# Reading a minibinder interface on LSm8

The surface of interest on LSm8, a U6 snRNA-associated Sm-like protein, runs across several β-strands and their connecting loops, taking in the N-terminus and a partly helical stretch toward the C-terminus. The binder is a helical miniprotein of 83 residues.

Target sequence: MSNLGNYIEKKVVVLTLDSRMLVGKLESFDQLTNLVLSNTLERVIRTPDDPEDSETVPLGLYIVRGDNVCLVGLVDESIENEIDWSKVRGATIGTTKHS

Starting binder: SEIERLVREVEEKKPPKSEEERRAVDGIRRARSRAAAIEIARERLAFLEILASPESAPSLSPSSREMVREMVEFMRRVLDRLQ

Predicted starting complex, target first:
């Protein structure tokens, strides 16, 4: 559906296969889906029972290996800056009782 | 293998619509055990559900959120079959 070329120079979220959530500007990519991100932040999302808050870790210029990329999504940078990520928890979203 | 069969059953009922959906199950097919596959699927589903939630991830574009929500549905079916 979407094409990484359309995401060049835009802020993206990357979910990795080892369960990291990275947000940064997509500077480049190749045919193996290796990604170069700038101003990269990692969102460390905690479970509800973890006494530590979720946190954001700045990584700067960061390369995501293509074999570690699960998805790349486009984000709205103006809204992204207003999210309080310390309050986001992983397990509270996983309700599966509905169809 | 059993894992591959279960994943194939889900794909036959609801084929992956995107490369992202295909990638989401890729590592699951290669898991060394059913328990490992369940663990991978649960972990990926948890992060996908964060991205699917407008409350938790309001900055995701509408088109990307739609893609993620479809991935959530697909991954839930995979997890249900593995469990």
């Amino acid at each position: 559906m979407s094409n990484l070329g359309n995401y060049i120079e835009k802020k993206v979220v990357v979910l990795t296969l080892d369960s990291r959530m990275l947000v940064g500007k997509l500077e480049s990519f190749d045919q193996l889906t290796n990604l170069v991100l700038s101003n990269t932040l990692e969102r460390v999302i905690r479970t509800p029972d973890d006494p530590e808050d979720s946190e954001t870790v700045p990584l700067g210029l960061y390369i995501v290996r293509g074999d570690n990329v699960c998805l790349v999504g486009l984000v709205d940078e103006s809204i992204e800056n207003e999210i309080d990520w310390s309050k986001v928890r992983g397990a509270t979203i996983g309700t599966t009782k509905h169809s | 293998s059993e894992i591959e069969r279960l994943v194939r059953e889900v794909e036959e009922k609801k084929p992956p619509k995107s490369e992202e959906e295909r990638r989401a199950v890729d590592g699951i097919r290669r898991a060394r055990s059913r328990a490992a596959a369940i663990e991978i699927a649960r972990e990926r589903l948890a992060f996908l559900e964060i991205l699917a939630s407008p409350e938790s991830a309001p900055s995701l574009s509408p088109s990307s959120r739609e893609m993620v929500r479809e991935m959530v549905e697909f991954m839930r079916r995979v997890l249900d079959r593995l469990q």

All structures here are computed, and every statement about binding is a prediction drawn from the modeled interface, with nothing measured. Each candidate is made from, and compared with, the best design so far, called the reference. Changes always refer to binder residues.

## 1. E20G + R76V

This pair is expected to reduce affinity relative to the starting design. Neither design settles into a reliable position on the target, so contacts cannot explain the result. Glycine may loosen helix 2, and valine is a poorer helix former than the arginine it replaces in helix 4.

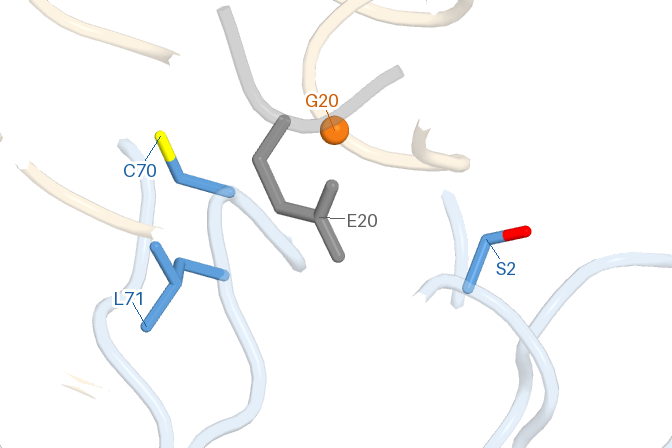
E20G, with the old side chain in gray, the new residue in orange, and target S2, C70 and L71 in blue. Throughout, dashed lines are the polar contacts of just the one model drawn; some don't hold up in repeat predictions, and the text doesn't count them.

## 2. E20L + R44F

Predicted affinity is lower with these two changes. Both trade a charged side chain for a hydrophobic one, in helices 2 and 3 respectively. The binder's placement remains uncertain, and neither change can be blamed alone.

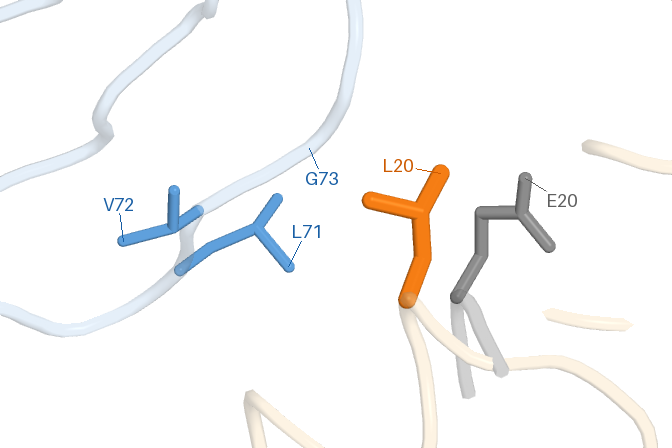
E20L near target L71, V72 and G73, with the old binder laid onto the new pose.

## 3. E49D

E49D is computed to be unfavorable. It keeps the negative charge in helix 3 but shortens the side chain by one carbon. There are no dependable contacts to interpret, though aspartate's weaker preference for helices is a possible cause.

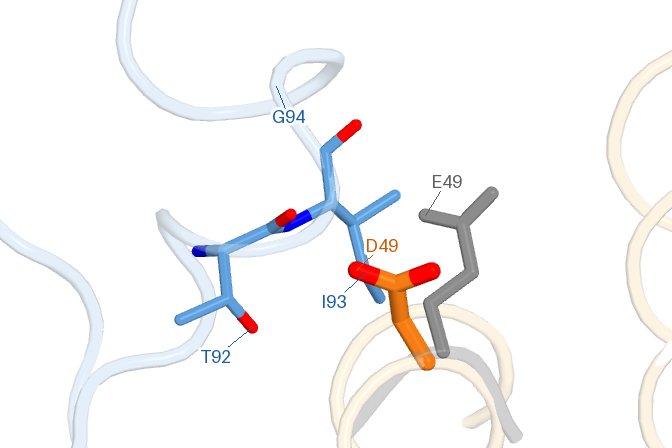
E49D with target T92, I93 and G94.

## 4. R23E + F47I

Together, these changes are expected to reduce affinity, so the starting design remains the reference. One reverses a charge in helix 2, and the other replaces an aromatic ring in helix 3 with a β-branched side chain. The modeled complex is again too uncertain to show why.

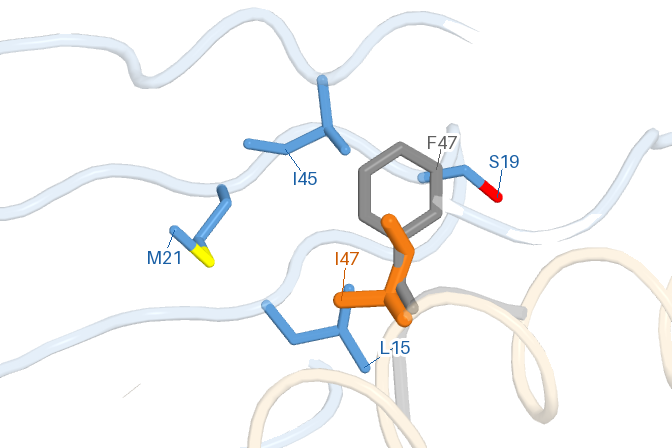
F47I beside target L15, S19, M21 and I45.

## 5. F47M

Predicted affinity is higher with F47M, and this candidate becomes the reference. The binder now adopts a well-defined position, with its M47 resting against target L15, S19 and M21. Methionine is hydrophobic, unbranched and flexible, so it plausibly fits this patch better than a rigid phenyl ring. The earlier isoleucine offers no clean comparison, because it came with R23E.

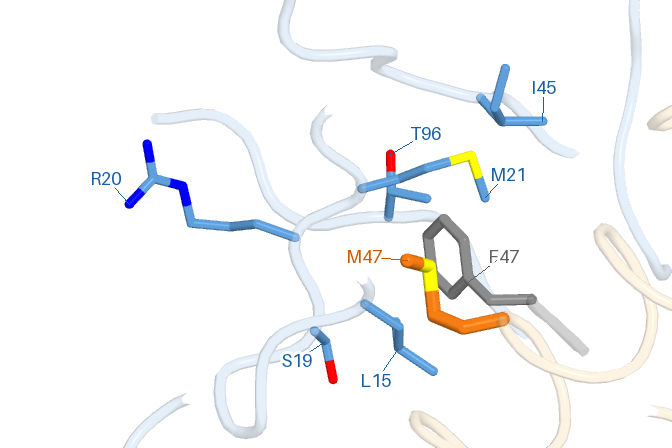
F47M among target L15, S19, R20, M21, I45 and T96.

## 6. I50L

I50L leaves predicted affinity essentially unchanged and is not carried forward. In helix 3, isoleucine contacts target M21, I45 and G90, whereas leucine keeps M21 and I45. Elsewhere, binder E20 gains a hydrogen bond to the backbone of target S2. The patch appears to accept either aliphatic shape.

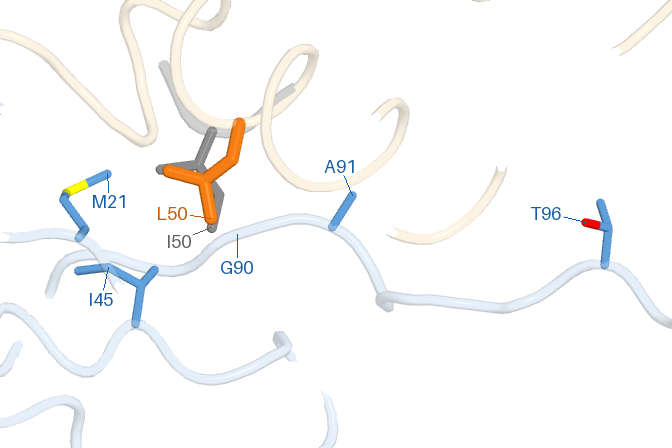
I50L with target M21, I45, G90, A91 and T96.

## 7. R23Y + P58W

This combination is computed to be strongly unfavorable. In the reference, binder R23 hydrogen-bonds to target T33 and to the backbone of target G66 and V69, while the binder's loop residue P58 lies against target I79 and I83. The candidate has no reliable placement. Tyrosine cannot reproduce arginine's spread of hydrogen-bond donors, and tryptophan may disturb a loop that proline constrains, so either could contribute.

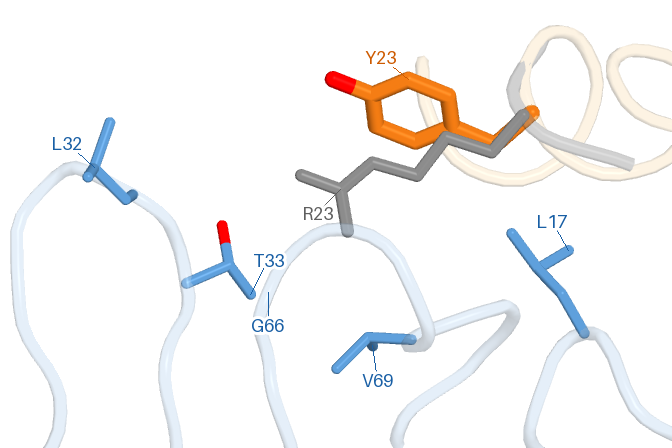
R23Y laid onto the earlier design's pose, near target L17, L32, T33, G66 and V69.

## 8. E43Y

Tyrosine at position 43 is expected to reduce affinity. The original glutamate in helix 3 only grazes target S19, yet replacing it leaves the binder's position uncertain. So light a contact does not readily explain the loss.

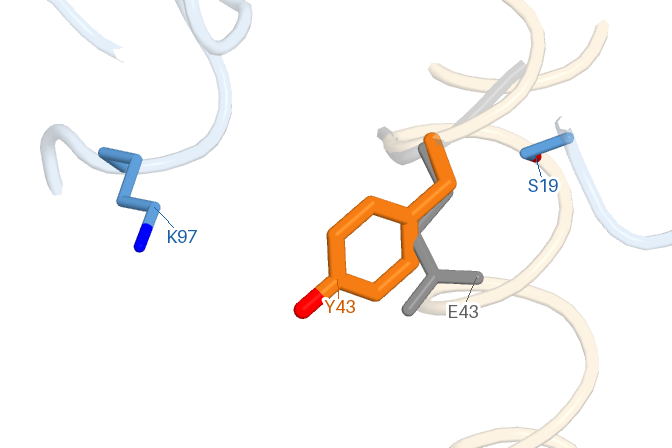
E43Y with target S19 and K97.

## 9. R23M

Predicted affinity is lower for R23M, which isolates position 23. Methionine retains much of arginine's length, but its side chain cannot donate hydrogen bonds to target T33 or the backbone of G66 and V69. The complex also becomes poorly defined, suggesting that arginine's polar tip helps anchor helix 2.

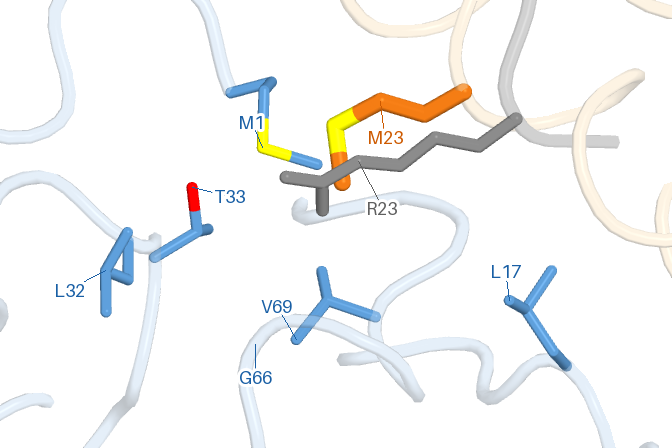
R23M amid target M1, L17, L32, T33, G66 and V69.

## 10. S56V + S63E

These changes are expected to enhance affinity greatly, and both join F47M in the new reference. Binder S56, in a loop, only brushes target W85, V88 and R89, whereas valine sits against W85. A small hydrophobic group is a natural partner for that indole ring.

Position 63 in helix 4 makes no persistent target contact as serine or glutamate. Elsewhere, binder E20 gains a hydrogen bond to the backbone of target M1, while binder L51 and P58 lose contact with target V13 and I83 respectively, and binder S59 loses its hydrogen bond to target E80. Valine offers the more direct explanation, but an indirect effect of S63E cannot be excluded.

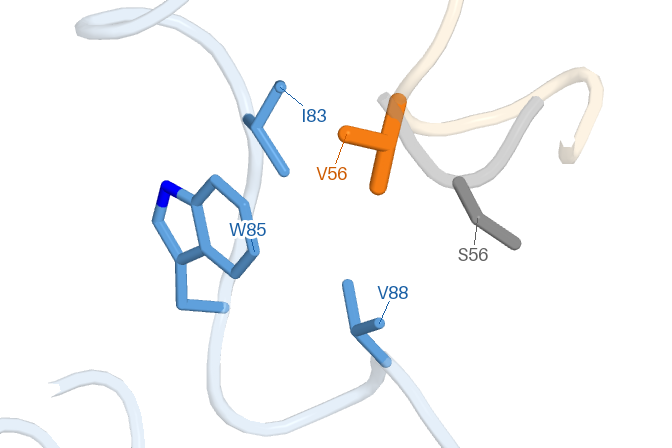
S56V near target I83, W85 and V88, with the old binder laid onto the new pose.

## 11. E55V

E55V is computed to be about neutral, so the reference stands. At this loop position, valine makes fuller contact with target I83 than glutamate's glancing touch. Added hydrophobic contact does not always bring a predicted gain.

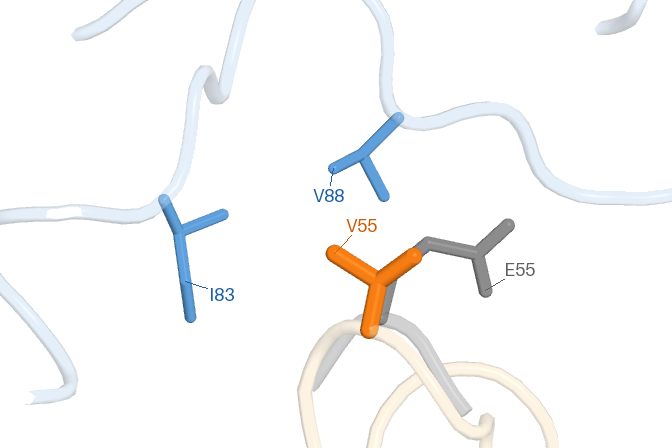
E55V beside target I83 and V88.

## 12. V56M + M71W

Predicted affinity is much lower for this pair. Binder M56 keeps the contact with target W85 and also reaches V13 and E80. In helix 4, however, binder M71 lies against target L71, and its tryptophan replacement finds no lasting partner.

Helix 2 contacts change too: binder E20 loses its hydrogen bond to the target M1 backbone and its contact with target L71, and binder R23 leaves target M1. New contacts from binder R23 to target D67 and binder L51 to target V13 evidently do not compensate. The larger side chains may shift how the binder sits, though their separate effects are unknown.

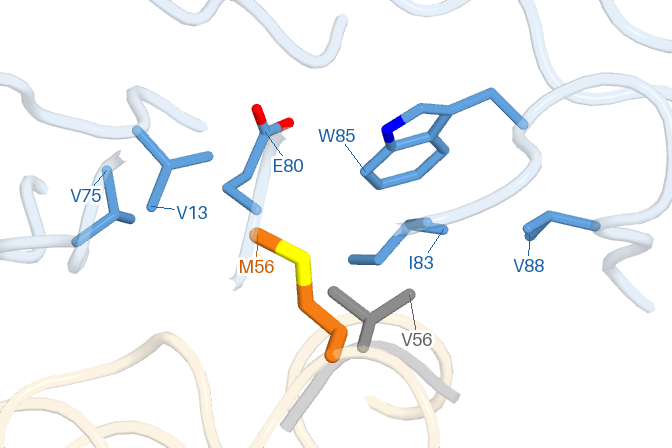
V56M with target V13, V75, E80, I83, W85 and V88.

## 13. L48M + R76S

Little change in affinity is expected here, and neither change is kept. Binder L48 in helix 3 rests on target L15, while methionine only skims L15, C70 and L71. Binder L51 switches from target L71 to L15, which may make up the difference. Binder position 76 has no consistent target contact in either form.

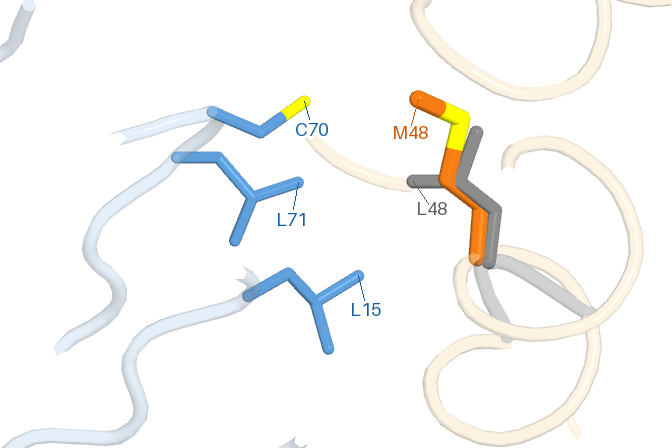
L48M near target L15, C70 and L71.

## 14. D26L

With D26L, predicted affinity stays about the same, and the reference is retained. The loop aspartate has no regular partner on the target, whereas leucine reaches target L17. Binder R23 also gains contact with target C70, but binder E20 loses its hydrogen bond to the target M1 backbone. These effects may cancel.

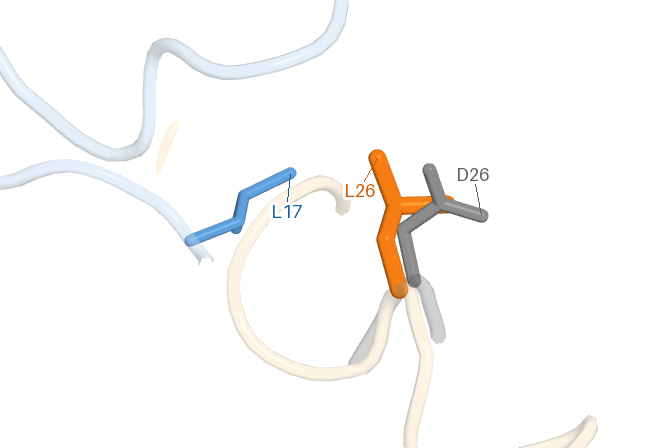
D26L next to target L17.

## 15. R23F + S64R

This candidate is expected to reduce affinity sharply. In the reference, binder R23 contacts target M1 and hydrogen-bonds to T33, G66 and V69. Binder S64, in helix 4, sits against target G73 and hydrogen-bonds to the backbone of L74. After the changes, the binder cannot be placed reliably. Phenylalanine has no side-chain donors, and arginine may be too large for serine's close approach to the strand, so both are plausible causes.

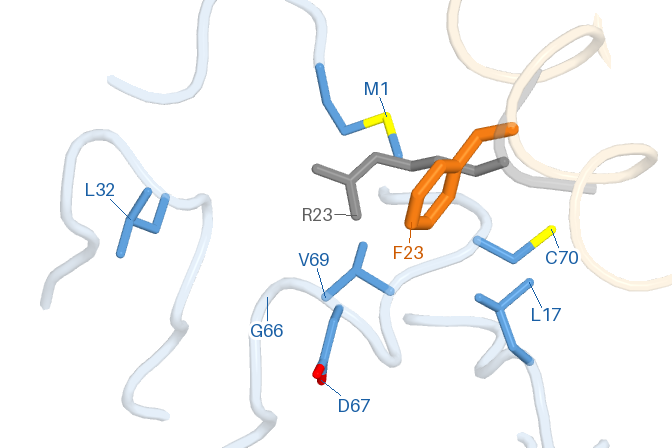
R23F among target M1, L17, L32, G66, D67, V69 and C70.

## 16. D26I + S61Y

The pair is computed to be favorable, and both changes enter the reference. Binder position 61, in a loop, keeps its backbone-to-backbone hydrogen bond and its contact with target L74, while tyrosine extends the coverage to V75 and D76. Binder I26 meets target L17, a contact that aspartate lacks. Binder E19 and R23 gain contacts with target M1 and C70 respectively, and binder M47 loses one with target R20.

Because leucine at 26 also reaches target L17 without a predicted benefit, tyrosine's broad ring is a tempting explanation. Isoleucine has a different shape from leucine, however, and neither change is tested alone.

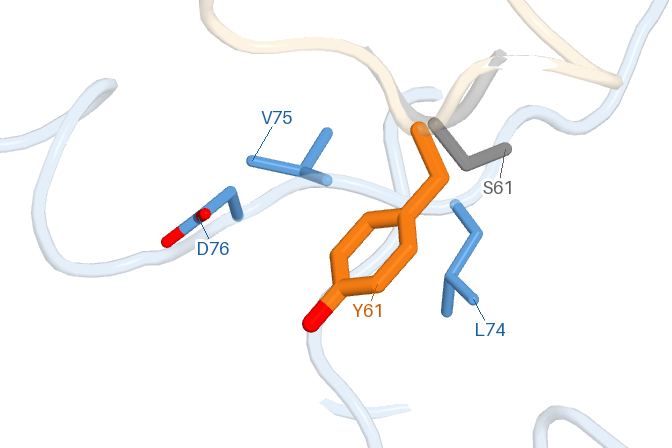
S61Y alongside target L74, V75 and D76.

## The resulting design

Candidate 16 is the best overall. It carries D26I + F47M + S56V + S61Y + S63E, its interface is modeled with confidence, and its predicted affinity is much higher than that of the start.

Final binder: SEIERLVREVEEKKPPKSEEERRAVIGIRRARSRAAAIEIARERLAMLEILASPEVAPSLYPESREMVREMVEFMRRVLDRLQ

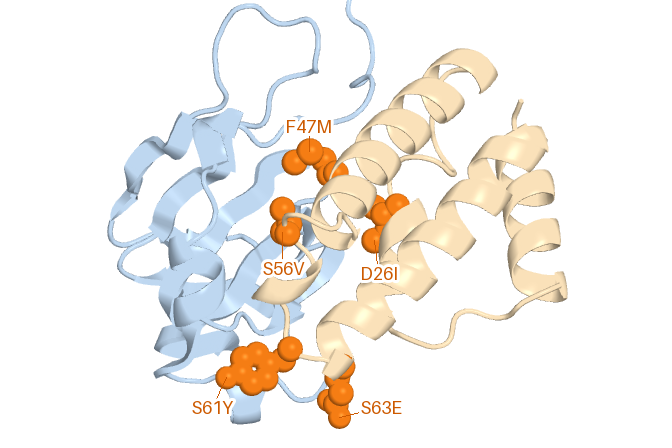
The whole final complex, with the target in pale blue, the binder in pale orange, and side chains that differ from the start as orange spheres.

## What LSm8 wants from a binder

The predictions favor arginine at binder position 23, where it hydrogen-bonds to target T33 and the backbone of G66 and V69. Every candidate that replaces it fares worse, although only R23M tests this alone.

They also favor a nonpolar face on helix 3. Flexible methionine at 47, against target L15, S19 and M21, is the one improvement shown in isolation. Binder L48, I50 and L51 extend that face, with similar hydrophobic residues apparently tolerated at 48 and 50. Binder R44 hydrogen-bonds to the target L17 backbone, and binder M67 and M71 cover target L71.

Evidence from paired changes supports compact valine at 56 against target W85, tyrosine at 61 along target L74 to D76, isoleucine at 26 beside target L17, and a small hydrogen-bonding serine at 64. Backbone hydrogen bonds from binder 59 and 61 to target D76 and L74 tie the loop to this surface.

The predictions argue against tyrosine at 43 and aspartate at 49 and, less directly, against replacing E20 or R44 or adding bulk at 56, 58, 64 or 71. Extra hydrophobic contact alone, as with E55V or D26L, is not enough to raise predicted affinity.